# Nanobody design against an IS1595 family transposase

The target is an IS1595 family transposase from Eubacteriales.

Target sequence: MNDILPEELQKMLDFFNAATEAVENELAAEFACPLCGGKAYASKASTNGHVHAYCSKCDANFME

Starting nanobody, numbered sequentially along the chain: QVQLVESGGGLVQAGGSLRLSCAASGFTSSINATYWYRQAPGKEREWVAAIFDFIGETRYADSVKGRFTISRDNAKNTVYLQMNSLKPEDTAVYYCNVITVVGRGEIEEYWGQGTQVTVSA

Structure prediction before any mutation:
Amino acid sequence: MNDILPEELQKMLDFFNAATEAVENELAAEFACPLCGGKAYASKASTNGHVHAYCSKCDANFME
Amino acid sequence: QVQLVESGGGLVQAGGSLRLSCAASGFTSSINATYWYRQAPGKEREWVAAIFDFIGETRYADSVKGRFTISRDNAKNTVYLQMNSLKPEDTAVYYCNVITVVGRGEIEEYWGQGTQVTVSA
């Protein structure tokens, strides 16, 4: 595990975990961005379960 | 199969420039962060720079701020380290380290083979 920038890695994990939790039982959801408090959006592909999420305020983003 | 290929190293005189590349292929998940490290003979590996693709932010070690720039070309899935105003103390093998998230709370990391940079006085 890379230890030099643990705060940035934790931010990455916090955003991923919030997004995957928001779509645990649905294909699309809004959630509060854990980084900035802005409105974020997550979706899950029904065919493979891949999650895509982005925050409309701080532009945090991931795509499986 | 996942591959990280570093290139761009070489011999250069002090004050010169080099651009290192870390080309990624075979990844099925998004790359979330890429780090550059370096290791000089007889010394511990030290962090140089990072790009956090996830939030579009970059960070630099104090010893390279203002001289080195990390960037990403998404079309080529390649991260670059532009090294300017090189000094003999920058001599090292440079490694890229790629981070992906593979599940809830889980991270995988991948390392390249390294590319030698030698800066002569």
């Amino acid at each position: 595990m890379n230890d030099i920038l643990p705060e940035e890695l934790q931010k990455m994990l916090d955003f991923f975990n919030a997004a995957t939790e928001a779509v645990e039982n649905e294909l699309a959801a809004e959630f509060a961005c854990p980084l900035c408090g802005g409105k974020a959006y997550a979706s899950k592909a029904s065919t493979n379960g891949h999650v895509h999420a982005y925050c409309s305020k701080c532009d945090a983003n991931f795509m499986e | 199969q996942v591959q990280l290929v570093e290139s761009g190293g070489g011999l250069v005189q002090a004050g010169g420039s080099l651009r290192l590349s870390c080309a990624a292929s075979g990844f099925t998940s998004s790359i979330n962060a890429t780090y550059w490290y370096r290791q000089a003979p007889g010394k511990e590996r030290e962090w140089v720079a990072a790009i956090f693709d996830f939030i579009g932010e970059t960070r630099y070690a104090d010893s390279v701020k203002g001289r080195f720039t990390i960037s990403r070309d998404n079309a080529k899935n390649t991260v670059y380290l532009q090294m300017n105003s090189l000094k003999p103390e920058d001599t090292a093998v440079y490694y890229c380290n790629v981070i992906t998230v593979v599940g809830r709370g889980e991270i995988e990391e991948y390392w390249g083979q390294g590319t030698q940079v030698t800066v002569s006085a």

All structures and changes in binding are computed predictions, unconfirmed by measurement.

## Val101Phe

The starting binder receives Val101Phe in CDR3, and weaker binding is predicted to follow. Val101 rests against Met12, Leu13 and Phe16, a hydrophobic patch on a target helix. The variant cannot be placed confidently on the target, so its contacts are unknown, but a phenyl ring may be too bulky here.

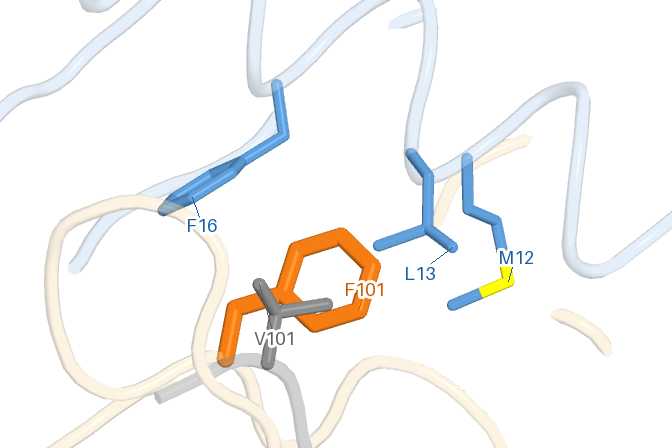
Val101Phe is shown with the old side chain in gray, the new one in orange, and target Met12, Leu13 and Phe16 in blue. These views use one predicted model apiece and draw its polar contacts as dashes; only those that persist from model to model count as bonds in the text.

## Phe52Arg+Asn97Gly+Arg104Tyr

The computed effect of Phe52Arg+Asn97Gly+Arg104Tyr on binding is unfavorable. In the current lead, CDR2 Phe52 lies against target Leu5 and Glu8. In CDR3, Asn97 hydrogen-bonds to target Asn2, while Arg104 only grazes target Asn17, Thr20, Glu21 and Glu24. Without a reliable model of the variant, no single mutation can be blamed.

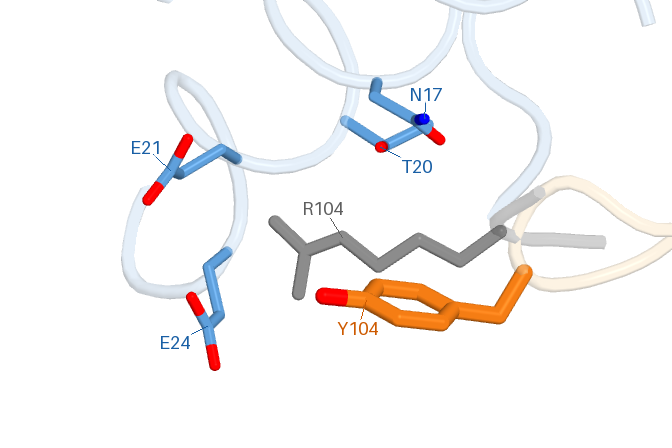
Arg104Tyr is overlaid on the earlier design's pose, beside target Asn17, Thr20, Glu21 and Glu24.

## Phe52Val

Relative to the current lead, Phe52Val is expected to bind worse. Its bound arrangement is uncertain, but valine is probably too short to cover target Leu5 and Glu8 as the aromatic ring does.

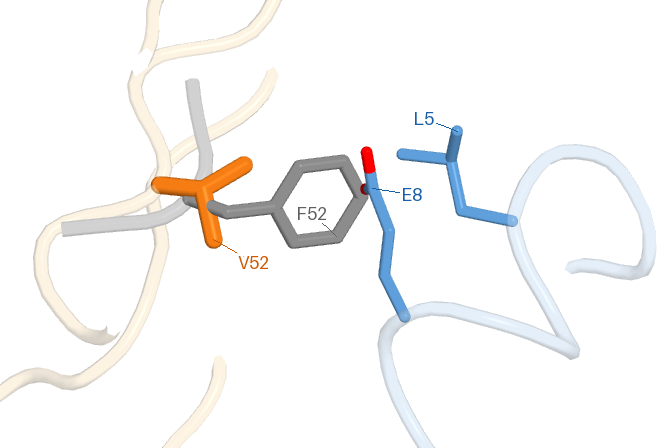
Phe52Val is shown with target Leu5 and Glu8.

## Phe54His+Asn97Leu+Val101Leu

With Phe54His+Asn97Leu+Val101Leu, predicted binding is impaired. CDR2 Phe54 touches target Lys11 and Met12, and its backbone hydrogen-bonds to that of target Asn61. Histidine makes this position more polar, Leu97 cannot keep the side-chain hydrogen bond to target Asn2, and Leu101 changes the shape facing the helix. Any of these could contribute, and no dependable structure separates them.

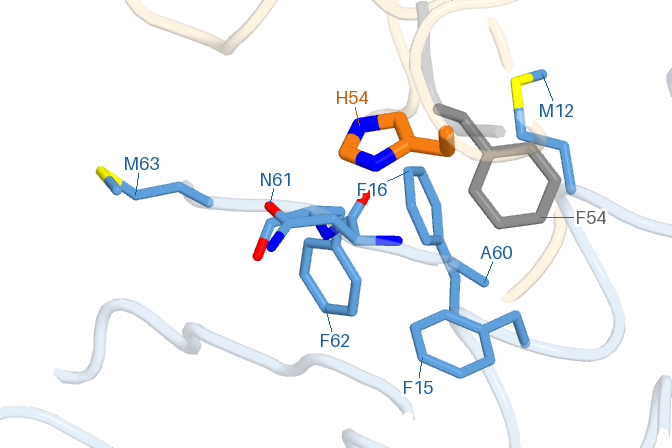
Phe54His is overlaid on the earlier design's pose, among target residues including Met12, Phe15, Asn61 and Phe62.

## Phe54Leu

The predicted effect of Phe54Leu is strongly favorable, and this variant becomes the current lead. Leu54 keeps the contact with target Met12 and the backbone bond to Asn61, but trades Lys11 for Phe15, Ala60 and Phe62. A branched aliphatic side chain seems to fit between the target's helix and strand better than a flat ring.

Elsewhere, binder Ile31 gains target Phe16 and Phe62, and binder Phe52 reaches Met12. Binder Asn32 and Val101 lose target Met12, and binder Ile55 loses Ala60.

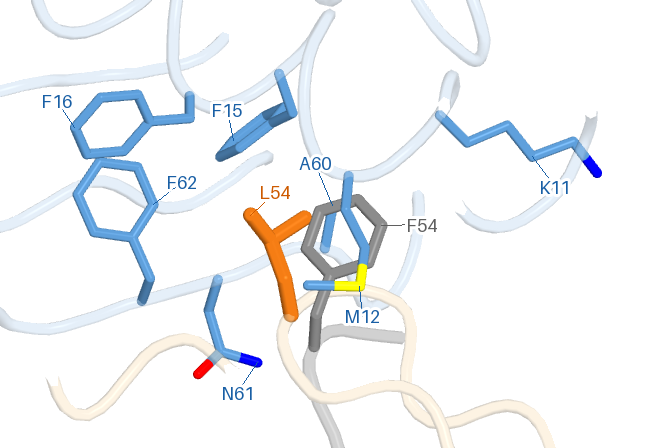
Phe54Leu is shown with target Lys11, Met12, Phe15, Phe16, Ala60, Asn61 and Phe62.

## Gly105Lys

Compared with the current lead, Gly105Lys is predicted to bind far worse. CDR3 Gly105 hydrogen-bonds through its backbone to target Asn17. A long, positive side chain may disturb that approach, although the variant yields no trustworthy complex to show it.

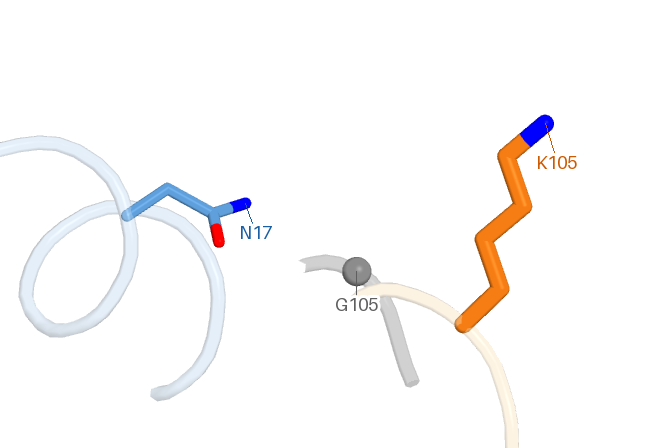
Gly105Lys is shown beside target Asn17.

## Phe52Leu

The binder is changed by Phe52Leu, and a large computed loss of binding follows. Phe52 now spans target Leu5, Glu8 and Met12. Where leucine would sit is unresolved, but together with the valine result, this suggests that the site needs the ring's breadth as well as its hydrophobicity.

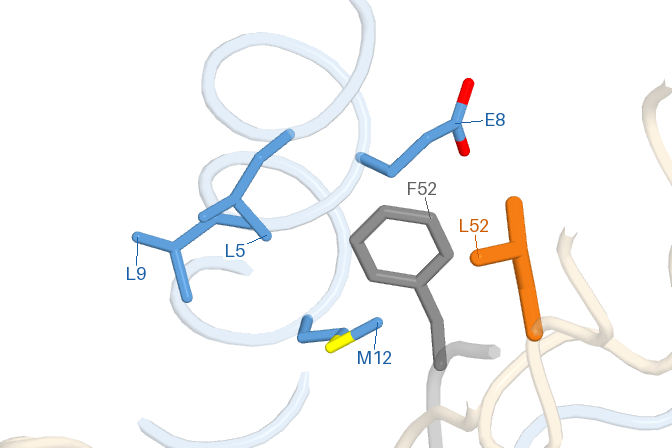
Phe52Leu is shown with target Leu5, Glu8, Leu9 and Met12.

## Ser30Pro

The modelled effect of Ser30Pro is strongly unfavorable. CDR1 Ser30 hydrogen-bonds to the backbone of target Met63, on a strand. Proline has neither a hydroxyl nor an amide hydrogen to donate, and it restricts the loop. Either change could matter, since the variant's binding mode is undetermined.

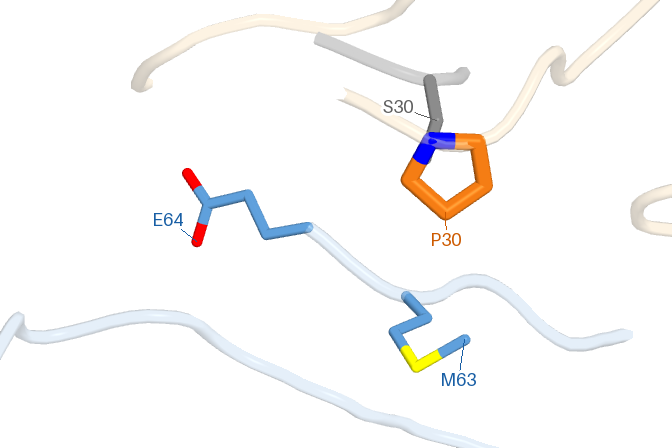
Ser30Pro is shown with target Met63 and Glu64.

## Ser30Gly+Ala33Lys+Ile99Val

Against the current lead, Ser30Gly+Ala33Lys+Ile99Val is expected to bind far worse. Glycine removes the hydroxyl near target Met63. Lysine puts bulk and charge where CDR1 Ala33 just brushes the nonpolar target residues Leu9 and Met12. Valine shortens CDR3 Ile99, which meets target Asn2 and Leu9. No clear complex emerges, and the three effects cannot be separated.

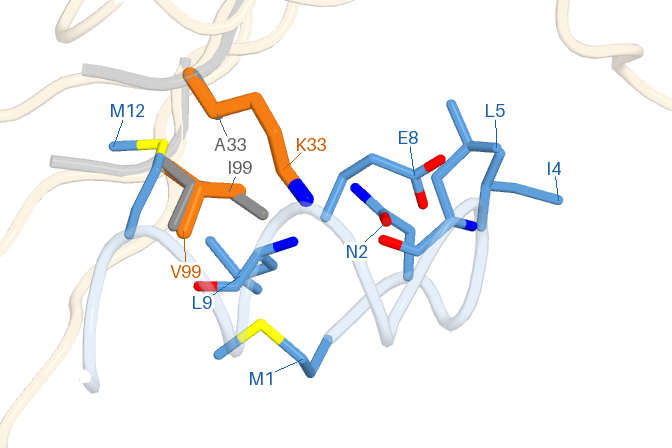
Ala33Lys and Ile99Val are overlaid on the earlier design's pose, near target residues including Asn2, Leu9 and Met12.

## Gly105Leu

Introducing Gly105Leu sharply impairs predicted binding. The fate of the backbone bond to target Asn17 is unknown, as the variant cannot be positioned reliably. Since leucine and lysine both fare badly, positive charge alone is an unlikely explanation. Both may be too bulky or poorly matched to this polar spot.

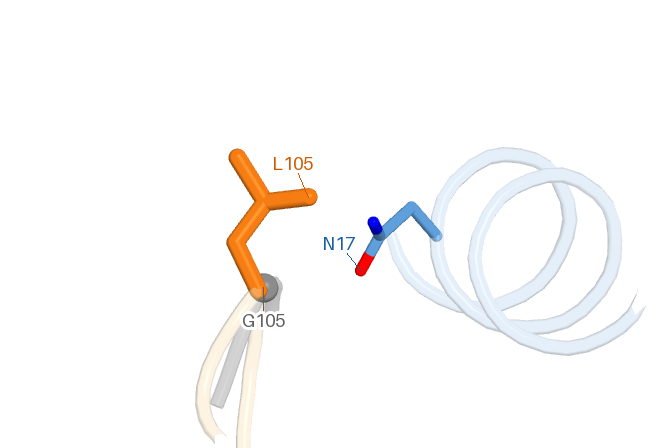
Gly105Leu is shown beside target Asn17.

## Ile99Asp

The computed effect of Ile99Asp is strongly unfavorable. Binder Ile99 lies against target Asn2 and Leu9. The new contacts are uncertain, but a carboxylate next to that leucine would plausibly lose water without gaining a charged partner.

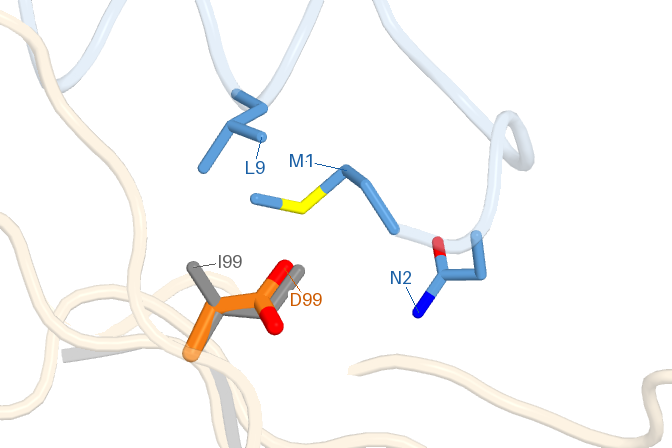
Ile99Asp is overlaid on the earlier design's pose, with target Met1, Asn2 and Leu9.

## Arg104His

Relative to the current lead, Arg104His is predicted to bind far worse. Although marginal in the starting design, Arg104 now rests on target Asn17 and Glu21 and forms a salt bridge with Glu24. Histidine is shorter and mostly neutral, so it probably serves this acidic patch poorly, though its placement is unresolved.

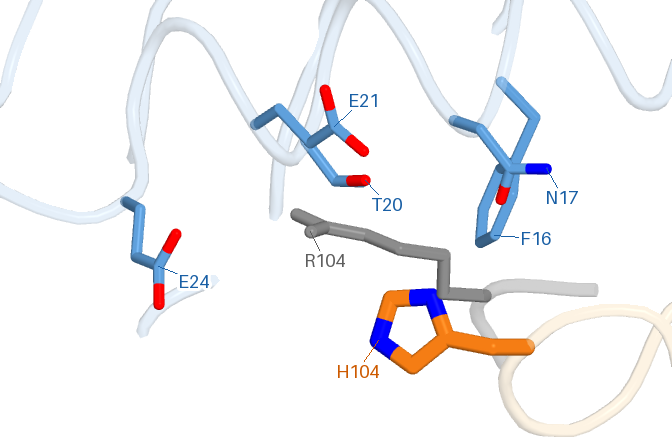
Arg104His is shown with target Phe16, Asn17, Thr20, Glu21 and Glu24.

## Val101Ile

The binder receives Val101Ile, and predicted binding is enhanced, making this the current lead. Ile101 keeps target Leu13 and Phe16 and recovers Met12, although binder Gly105 loses its backbone bond to target Asn17. One extra carbon, with valine's branching preserved, appears to fill space that phenylalanine may overfill.

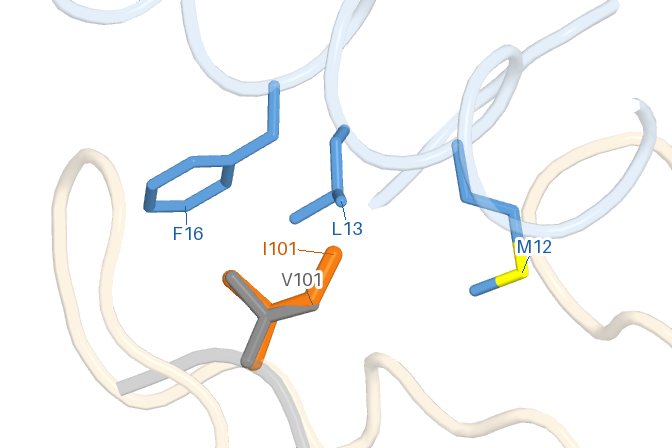
Val101Ile is shown with target Met12, Leu13 and Phe16.

## Gly56His+Gly105Asp+Ile107Leu

The modelled effect of Gly56His+Gly105Asp+Ile107Leu is favorable, and all three are carried forward. CDR2 Gly56 has no lasting target contact, whereas His56 hydrogen-bonds to target Asn61 and the backbone of Asp59. Binder Asp105 restores the backbone bond to target Asn17 and also bonds to it through its side chain, so this position can accept a short polar residue. CDR3 Leu107 touches target Leu13, as isoleucine does.

Binder Ile99 and Glu109 also gain target Met1, and Glu109 bonds to the backbone of target Asn2, while binder Tyr35 loses Asn2. The added hydrogen bonds are a plausible source of the gain, but no mutation is tested alone.

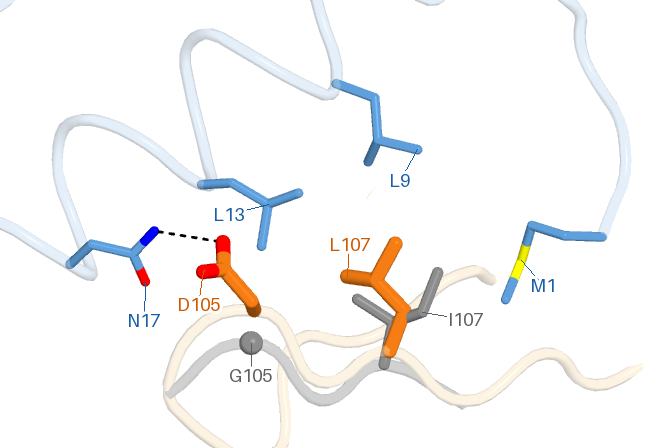
Ile107Leu and Gly105Asp are shown with target Met1, Leu9, Leu13 and Asn17.

## Thr58Ile

Compared with the current lead, Thr58Ile is expected to bind better, and it is kept. Neither residue at this CDR2 position touches the target consistently, so direct contacts do not explain the result.

The effect may be indirect. Binder Ser30 gains a backbone-to-backbone bond with target Met63, and binder Asn32 and Ala33 meet target Met12. Meanwhile, binder Ile31 loses target Phe16 and Phe62, and binder Leu54 loses target Ala60.

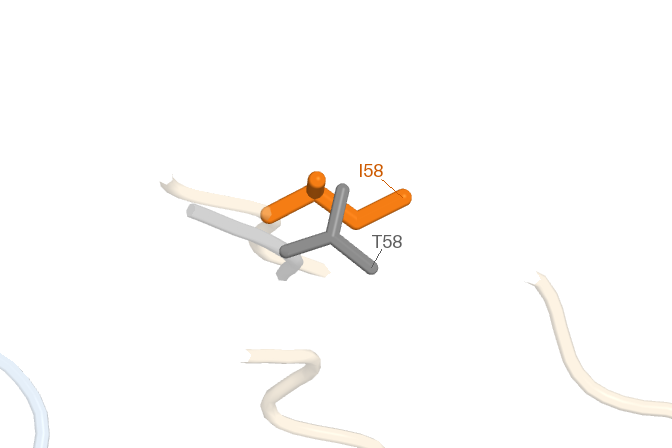
Thr58Ile is shown with no target residue close enough to draw.

## Ile99Val

The binder is changed by Ile99Val, with essentially no net effect on predicted binding, so the current lead keeps Ile99. By now isoleucine only skims target Leu9, and valine does the same, though binder Tyr35 loses its contact with that residue. A smaller nonpolar side chain seems tolerable in this setting.

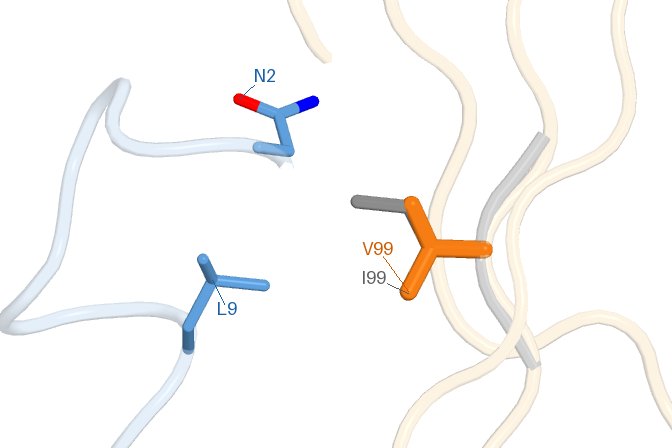
Ile99Val is shown with target Asn2 and Leu9.

## Ile55Arg

The computed effect of Ile55Arg is strongly unfavorable. CDR2 Ile55 nestles among target Glu8, Lys11, Met12 and Leu35. Arginine keeps Leu35 but shifts to target Cys58 and Ala60, with its positive charge near Lys11. Repulsion and lost helix packing probably both contribute.

Binder Ser29, Asn32 and Tyr35 also lose contacts, which gains at Ile31 and Tyr37 apparently do not offset. The current lead stands.

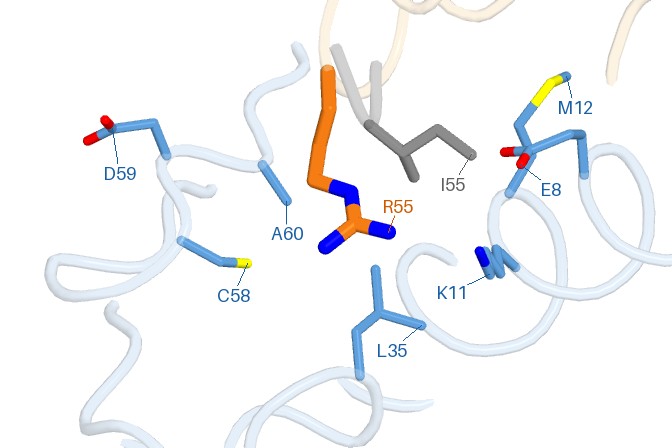
Ile55Arg is shown with target Glu8, Lys11, Met12, Leu35, Cys58, Asp59 and Ala60.

## Phe54Leu+Gly56His+Thr58Ile+Val101Ile+Gly105Asp+Ile107Leu

The best design overall carries these mutations. It has a confidently modelled interface and is predicted to bind far better than the starting nanobody.

Final sequence: QVQLVESGGGLVQAGGSLRLSCAASGFTSSINATYWYRQAPGKEREWVAAIFDLIHEIRYADSVKGRFTISRDNAKNTVYLQMNSLKPEDTAVYYCNVITIVGRDELEEYWGQGTQVTVSA

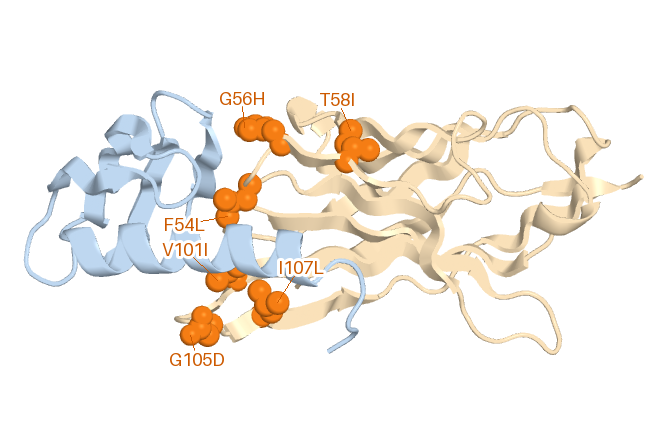
The final complex is shown with the target in pale blue, the binder in pale orange and the mutated side chains as orange spheres.

The predictions favor closely fitted hydrophobic side chains along the target's N-terminal segment and helix. On the binder, that means an aromatic ring at 52, leucine at 54 against target Met12, Phe15 and Phe62, and isoleucine at 55 and 101. Binder Leu107 covers target Met1, Leu9 and Leu13, while Tyr35, Tyr37 and Trp47 of the binder gather around target Ile4. Ile58 is also favored, without a direct contact to explain it.

Around this core, the models favor matched polar partners: binder Ser30 with the backbone of target Met63, His56 with target Asp59 and Asn61, and Asp105 with target Asn17. Support for His56, Asp105 and Leu107 comes only as a set. Salt bridges join binder Arg104 to target Glu21, Arg59 to target Glu8, and Glu57 to target Lys11.

The predictions argue against aliphatic replacements at binder position 52, phenylalanine at 101, proline at 30, aspartate at 99, histidine at 104, lysine or leucine at 105, and arginine at 55 beside target Lys11.